Designing a minibinder against an archaeal protein-L-isoaspartate O-methyltransferase

The target was an archaeal protein-L-isoaspartate O-methyltransferase, an enzyme that helps repair damaged aspartyl residues in proteins.

Target sequence: MNFETKRNKLIDKLKKNGYISNKKVIKAMKKVPRHLFVSKDLKNESYVDKPLPIGKNQTISAPHMVGILVQELNLTGEEKVLEIGSGSGYNASVIAEILHKGKVITIERHHKLADKAKENIKKSGYTEKIKIIVGDGSQGYKEEAPYDRILLTAGAPEIPQPLKEQLKENGIIVAPVGGRRSQTLIVGKKINGKIKEEKKGGCAFVPLKGKYGFS

Starting binder, 64 residues: MKKREVNYHFDKDKDGNSYFSGIEKITDEDGKVIRINAYEGWPEEFKDKTEEERKKFIEELFKK

Computed backbone of the complex, before any changes:
Amino acid sequence: MNFETKRNKLIDKLKKNGYISNKKVIKAMKKVPRHLFVSKDLKNESYVDKPLPIGKNQTISAPHMVGILVQELNLTGEEKVLEIGSGSGYNASVIAEILHKGKVITIERHHKLADKAKENIKKSGYTEKIKIIVGDGSQGYKEEAPYDRILLTAGAPEIPQPLKEQLKENGIIVAPVGGRRSQTLIVGKKINGKIKEEKKGGCAFVPLKGKYGFS
Amino acid sequence: MKKREVNYHFDKDKDGNSYFSGIEKITDEDGKVIRINAYEGWPEEFKDKTEEERKKFIEELFKK
Repeated sequence: MNFETKRNKLIDKLKKNGYISNKKVIKAMKKVPRHLFVSKDLKNESYVDKPLPIGKNQTISAPHMVGILVQELNLTGEEKVLEIGSGSGYNASVIAEILHKGKVITIERHHKLADKAKENIKKSGYTEKIKIIVGDGSQGYKEEAPYDRILLTAGAPEIPQPLKEQLKENGIIVAPVGGRRSQTLIVGKKINGKIKEEKKGGCAFVPLKGKYGFS
Repeated sequence: MKKREVNYHFDKDKDGNSYFSGIEKITDEDGKVIRINAYEGWPEEFKDKTEEERKKFIEELFKK
């Protein structure tokens, strides 16, 4: 069974189990070649619904987690999206596949992970839609602000103030918020300059480190 | 009569660090999915824990 067939079966199973329902997300996850974001020795596990290690105590998130997060962004296809935590580059590439206009800015604190993410993104064909920045993601990236959508793939004690400021009016931010051990997934919409928050359930992500994250 | 399903995986990287993924799905009496909680990360407190201890942590995360 080739990788494309395994990918399609996995995504269909995620849909059947109720984890993903958004047609754009389903289509994108069927198209983005997840196995190109996974180390050589783990490629045969690419389409098992679990996270896989990528170094620096980071993982490529499980397919269901990627689907849940990207669905909460409520993408129309024309957004400028900021992602905090590039990891392997897979999540940014799923977002980029949905975008027919717009782009993804993704921030990774680890130089080596960022270099690998660039390589993976290039192999997968998403270089023109994704800009990778090495730095402290908790500060956002003012040079490309404001953003229609902001996604954190790491848990923060609160939504970082710079990210609130860099979010457009009517924009959406998706963030795990809480303690180091567990968080609540927050979906926030900026309305009249203030973030109106909705709790989406419990989650546990690695801690976001940085000036506006955890020490 | 709500139905709660919890699934999780623990594995180790090349350096022996544990990583995990857990998911909780709650369905109503008609089988409709009403909530999904999803967990993923490197819990330092799981380093060198037994399978029973890891299971207890997952149960506490999902608040049974």

The site on the target included Asn17 to Tyr19, Asp49 to Pro53, Asn57 to Thr59, Ser61 and Ala62, and the helical residues His64, Met65 and Ile68. It also took in a loop bearing Arg181 and Ser182, and a strand running from Lys200 to Ala204. The starting binder met this surface with three strands, a loop and a helix, its third strand pairing with the target strand through backbone hydrogen bonds.

All structures and binding outcomes described here were computed by a predictive model, not measured. Each design was made by mutating the best one so far, called the reference, and was then compared with it.

1. K2E+H9T ranked better than the starting binder and became the reference. Binder position 2, in a loop, had no persistent contact with the target as either lysine or glutamate. His9, on the first strand, had grazed target Asp49 and Lys50, whereas Thr9 made no lasting contact in this model. Binder Asn37 also stopped packing against target Gly201. The contacts did not explain the gain. Threonine generally suits a strand, which may have helped, but neither mutation was tested alone.

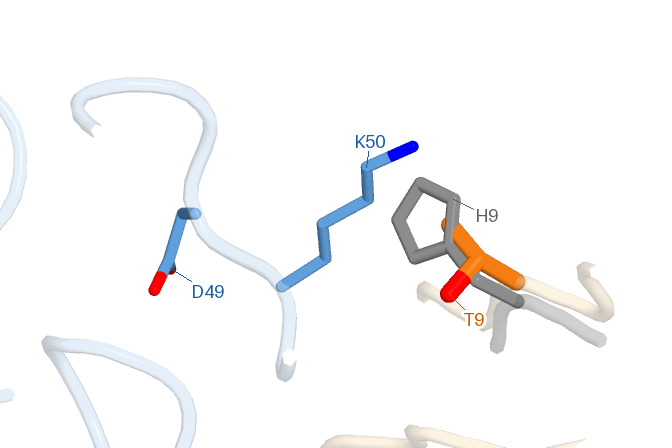
H9T near target Asp49 and Lys50, with the old side chain in gray, the new one in orange and target residues in blue. Throughout, dashed lines are the polar contacts of just the one model drawn; a bond that most other predictions lack is treated as absent in the text.

2. I36Y+Y39T was predicted to weaken binding, so the reference stood. Both positions lay on the binder's third strand, where Ile36 had rested against target Tyr19, and Tyr39 had covered target Gly202, Cys203 and Ala204. The mutant could not be placed reliably on the target, leaving its contacts unknown. A tyrosine may have been too bulky at 36, or a threonine too small to cover the target strand from 39.

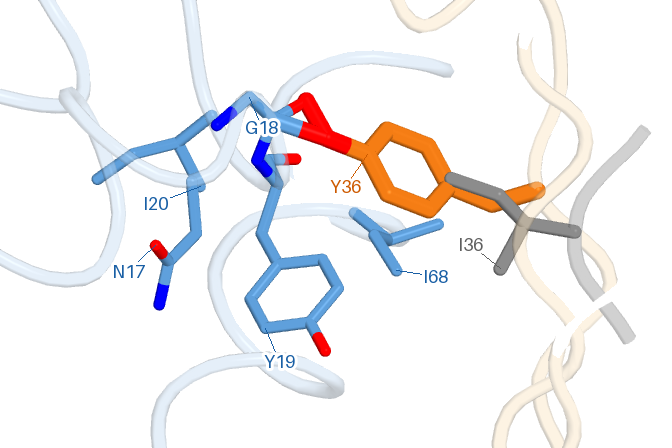
I36Y with target Asn17, Gly18, Tyr19, Ile20 and Ile68.

3. I36M+Y39W ranked far worse and was discarded. Methionine put a flexible chain in place of the branched isoleucine against target Tyr19, while tryptophan enlarged the ring that had lain along target Gly202 to Ala204. Again, no dependable binding geometry emerged. Retaining a hydrophobic residue at 36 and an aromatic one at 39 was not enough, which suggested that shape mattered at one or both positions.

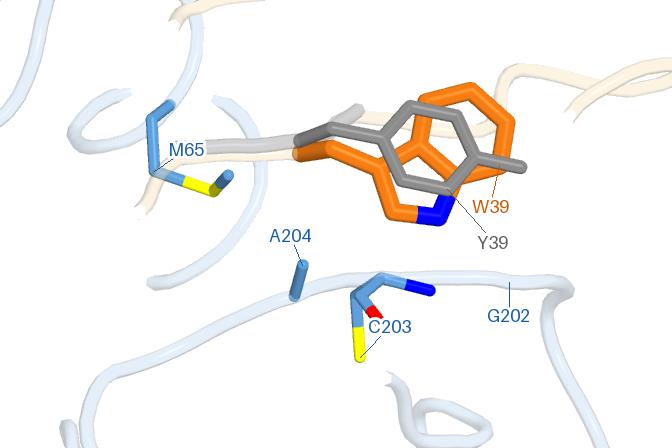
Y39W with target Met65, Gly202, Cys203 and Ala204.

4. W42Y increased predicted affinity and was carried forward. In the starting model, Trp42 in the binder's loop had touched target Pro53 and Asn57 to Thr59, but in the current reference it held no stable contact. Tyr42 settled against target Asn57 and Gln58. As the only mutation, it could be credited with the gain, perhaps because a smaller ring with a hydroxyl group fitted more readily beside these polar residues.

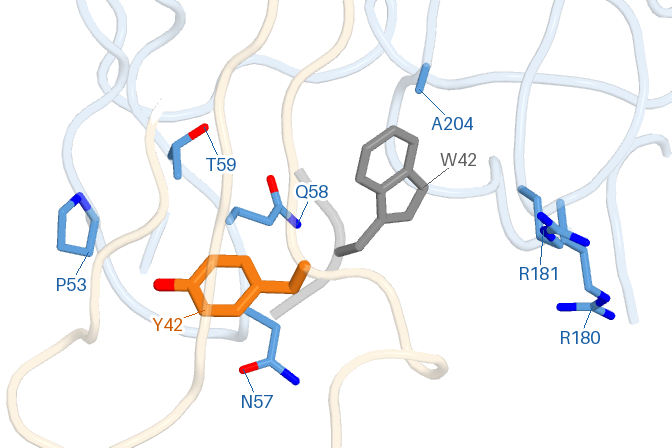
W42Y with target Pro53, Asn57 to Thr59, Arg180, Arg181 and Ala204.

5. V33A+E45D was predicted to be deleterious and was not kept. Binder Val33, in a loop, had brushed target Asn17 and Gly18, and alanine lost that light contact. At binder loop position 45, aspartate preserved the packing and salt bridge that glutamate had made with target Arg181. However, Phe57 on the binder's helix no longer lay against that arginine. The shorter acid may have drawn Arg181 into a different position, although the loss at 33 could also have contributed.

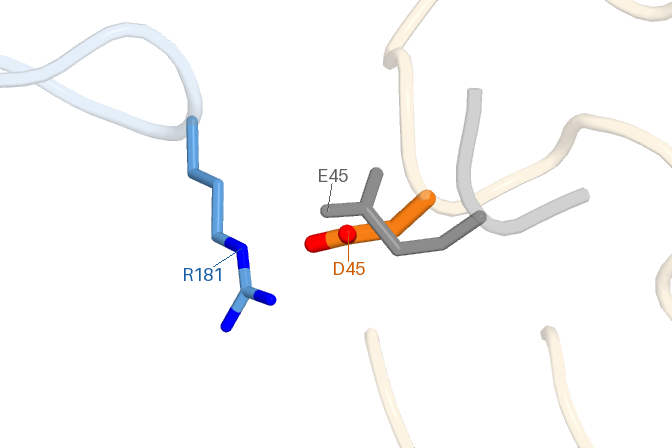
E45D beside target Arg181.

6. With Y19I+E40V, predicted affinity decreased sharply, and the reference was unchanged. The binder's own Tyr19, on its second strand, had packed against target Pro51 and Pro53. Binder Glu40, on the third, had contacted target Pro51, Ser61 and Met65, hydrogen bonded to Ser61 and the backbone of Ala62, and paired its backbone with that of Ala204. The model found no convincing placement for the mutant. A valine side chain cannot accept hydrogen bonds, and isoleucine lacks the flat ring that stacks well on proline, so either loss could have been responsible.

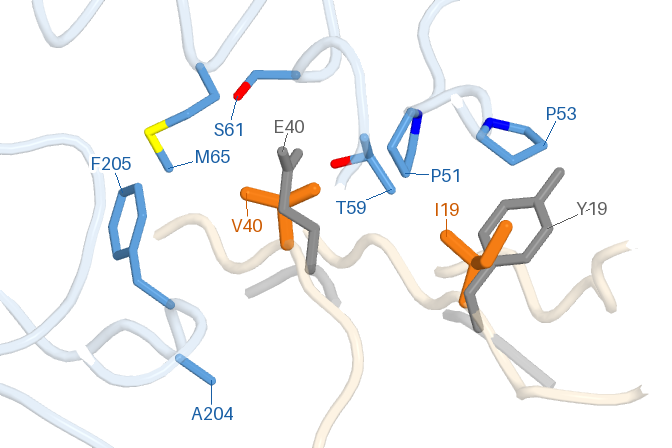
Y19I+E40V with target residues including Pro51, Pro53, Ser61, Met65 and Ala204.

7. I58V was predicted to be beneficial and entered the reference. This position on the binder's helix made no sustained contact with the target before or after, so the contacts offered no explanation. Shortening the side chain by one carbon may have adjusted packing within the binder.

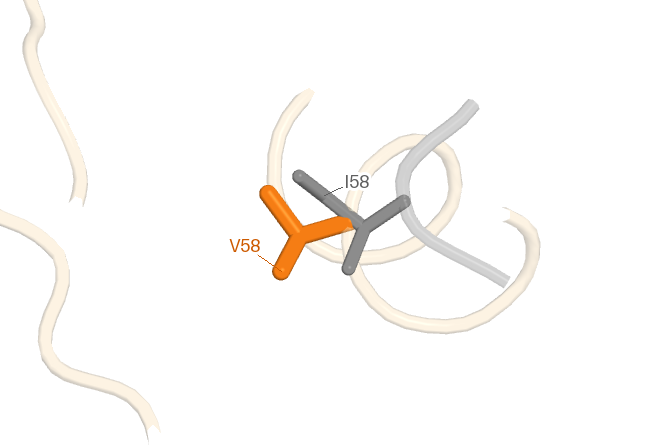
I58V, with no target residue near enough to be drawn.

8. Y19D+Y39E ranked far worse, and both mutations were dropped. Binder Tyr19 had covered target Pro51, Pro53 and Thr59, and binder Tyr39 had lain along target Gly202 to Ala204. The mutant complex was too uncertain for its contacts to be read. Both patches were uncharged, so the acids probably gave up broad packing surfaces while adding charges that would be costly to bury.

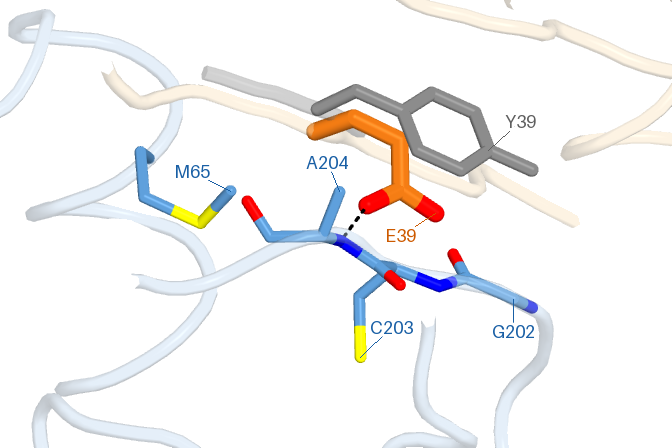
Y39E with target Met65 and Gly202 to Ala204.

9. F20I+Y42W was predicted to weaken binding greatly and was set aside. Phe20, on the binder's second strand, had only skimmed target Pro51, while binder Tyr42 had packed against target Asn57, Gln58 and Thr59. No reliable complex was obtained. Restoring tryptophan reversed the mutation of design 4, but earlier binders with Trp42 had still docked. F20I therefore probably added to the damage, perhaps by disturbing the binder's own core.

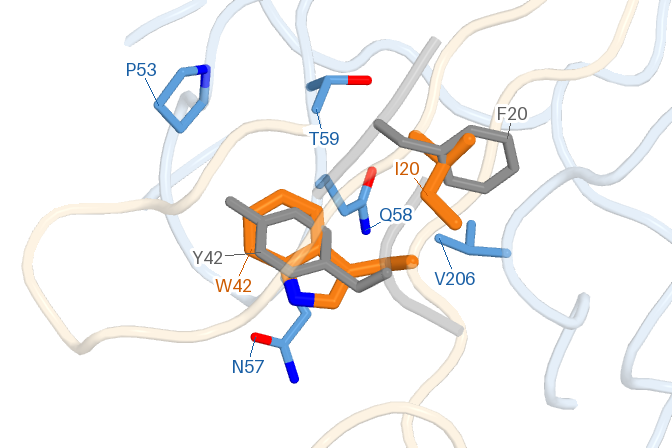
F20I+Y42W with target Pro53, Asn57 to Thr59 and Val206.

10. Y19F+E40V was predicted to be strongly deleterious, leaving the reference in place. Phenylalanine retained the ring that binder Tyr19 had laid on target Pro51, Pro53 and Thr59, yet the binder's position on the target again became uncertain. Suspicion fell on E40V, shared with design 6, which removed the carboxylate near target Ser61 and Ala62. A role for the tyrosine hydroxyl could not be excluded.

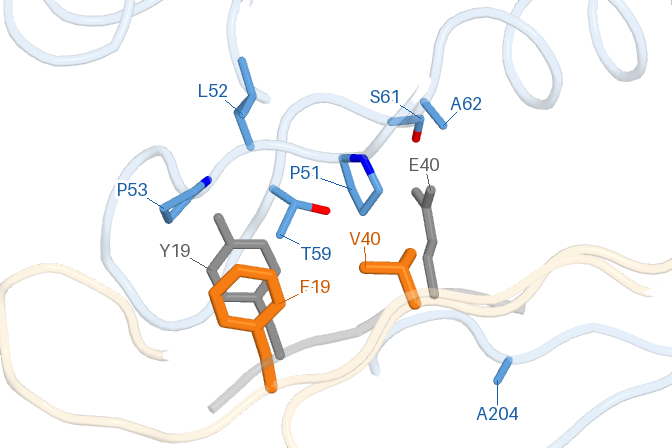
Y19F+E40V with target Pro51 to Pro53, Thr59, Ser61, Ala62 and Ala204.

11. F20I+E40A brought a large decrease in predicted affinity and was rejected. Binder Phe20 had made only marginal contact with target Pro51, whereas alanine at 40 removed most of a side chain that had reached target Ser61, Ala62 and Met65. The mutant gave no trustworthy bound structure. This fitted a need for glutamate at 40, but F20I had also been present in design 9, so the effects could not be separated.

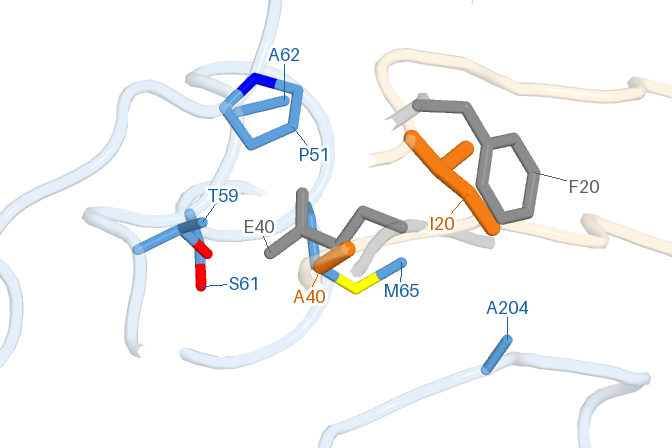
F20I+E40A with target Pro51, Thr59, Ser61, Ala62, Met65 and Ala204.

12. G22A+D30N was predicted to strengthen binding and became the reference. Gly22, on the binder's second strand, had lightly touched target His64, while Ala22 had no regular target contact. Binder loop position 30 had none in either form. The contacts left the gain unexplained. Replacing a flexible glycine may have steadied the strand, or removing a negative charge may have helped.

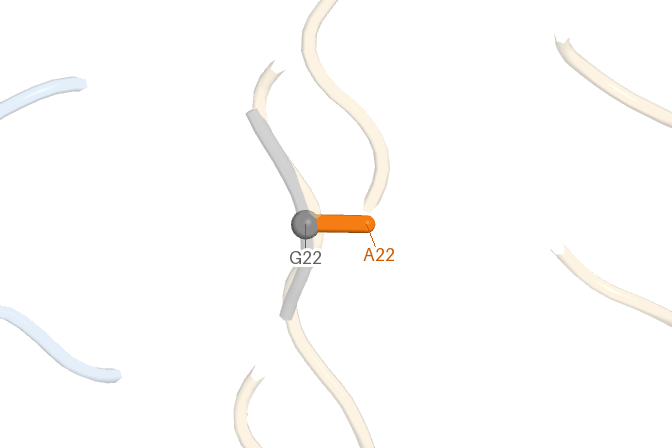
G22A, with no target residue within drawing distance.

13. V33I was predicted to be neutral and was not adopted. Where binder Val33 had grazed target Asn17 and Gly18, the larger isoleucine packed against Gly18. Closer contact from this loop thus brought no evident benefit, suggesting that the position was peripheral to the interface.

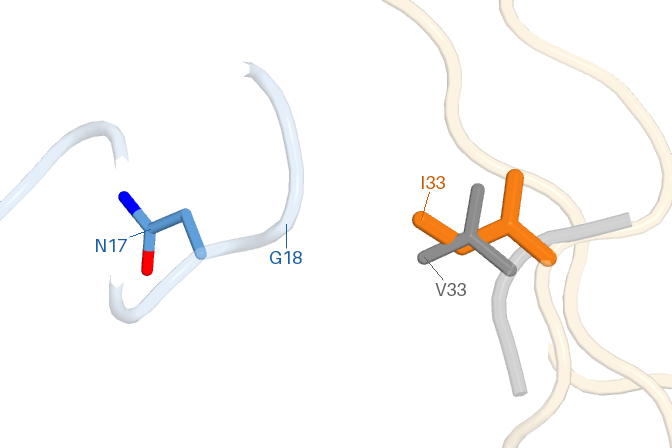
V33I beside target Asn17 and Gly18.

14. R54Q+K64Q ranked better, and both mutations were retained. Position 54, on the binder's helix, did not engage the target as arginine or as glutamine. At the binder's C terminus, Lys64 had lacked a stable partner, but Gln64 hydrogen bonded to target Ser182. That bond was a plausible source of the gain, as was reduced positive charge in the part of the binder near target Arg181, but neither mutation was isolated.

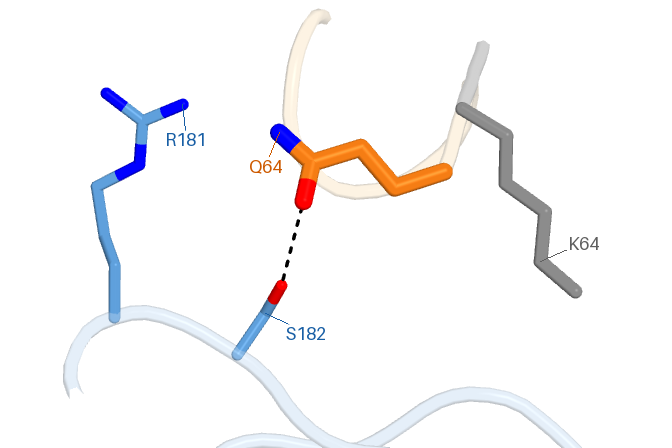
K64Q with target Arg181 and Ser182.

15. For I23S+I36P, predicted affinity decreased steeply, and the reference was kept. Ile23, on the binder's second strand, had packed against target Tyr19 and His64, which serine scarcely reached. Binder Pro36 still touched target Tyr19, as Ile36 had. Elsewhere, binder Asn7 lost its hydrogen bond to that tyrosine, and binder Val33 gained packing against target Gly18. Likely causes were thinner hydrophobic cover around target Tyr19 and distortion of the third strand by proline, which has a restricted backbone and no amide hydrogen.

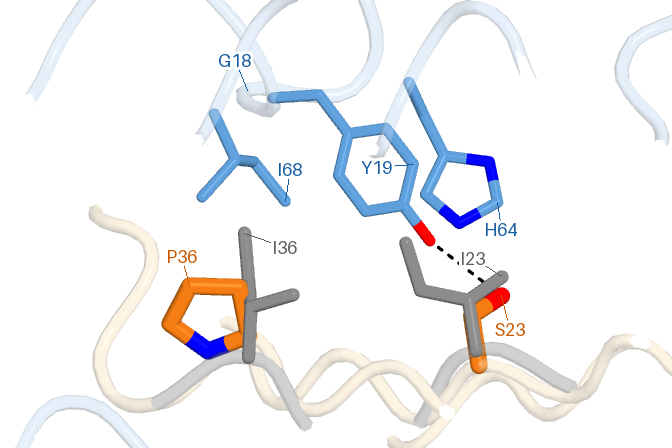
I23S+I36P with target Gly18, Tyr19, His64 and Ile68.

The best binder overall was design 14, which carried K2E+H9T+G22A+D30N+W42Y+R54Q+I58V+K64Q. It ranked far better than the start, and its interface was predicted with confidence.

Final sequence: MEKREVNYTFDKDKDGNSYFSAIEKITDENGKVIRINAYEGYPEEFKDKTEEEQKKFVEELFKQ

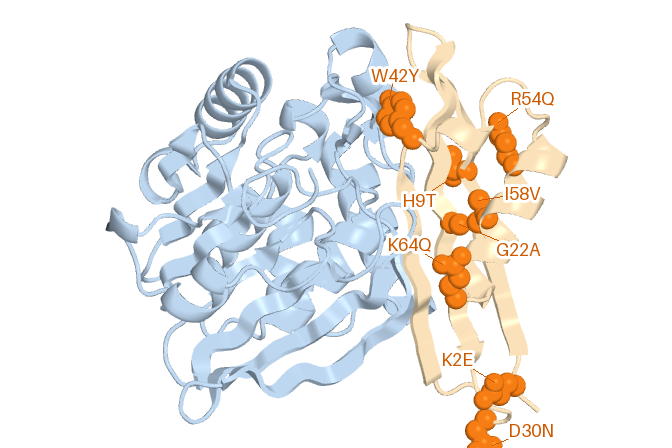
The final complex, with the target in pale blue, the binder in pale orange and side chains that differ from the start as orange spheres.

The predictions favored a binder whose third strand paired with target Gly202 to Ala204 through Asn37, Ala38 and Glu40. Along that strand they favored tyrosine at 39 for packing, and glutamate at 40 for hydrogen bonds to target Ser61 and the Ala62 backbone. They also favored tyrosine at binder position 19, over target Pro51, Pro53 and Thr59, and branched hydrophobic isoleucines at 23 and 36, around target Tyr19. These side-chain preferences were inferred from paired mutations, whereas the advantage of tyrosine over tryptophan at 42 was seen on its own.

Around this center, the best model placed binder Thr9 and an acidic Asp11 against target Lys50, hydrophobic Phe57 and Leu61 against target Arg181, and a polar Gln64 beside target Ser182. Away from the interface, valine was preferred to isoleucine at binder position 58. The predictions argued against combinations that put acids at binder positions 19 and 39, a small nonpolar residue at 40, isoleucine in place of Phe20, or serine and proline at 23 and 36, and against reshaping 36 and 39 together.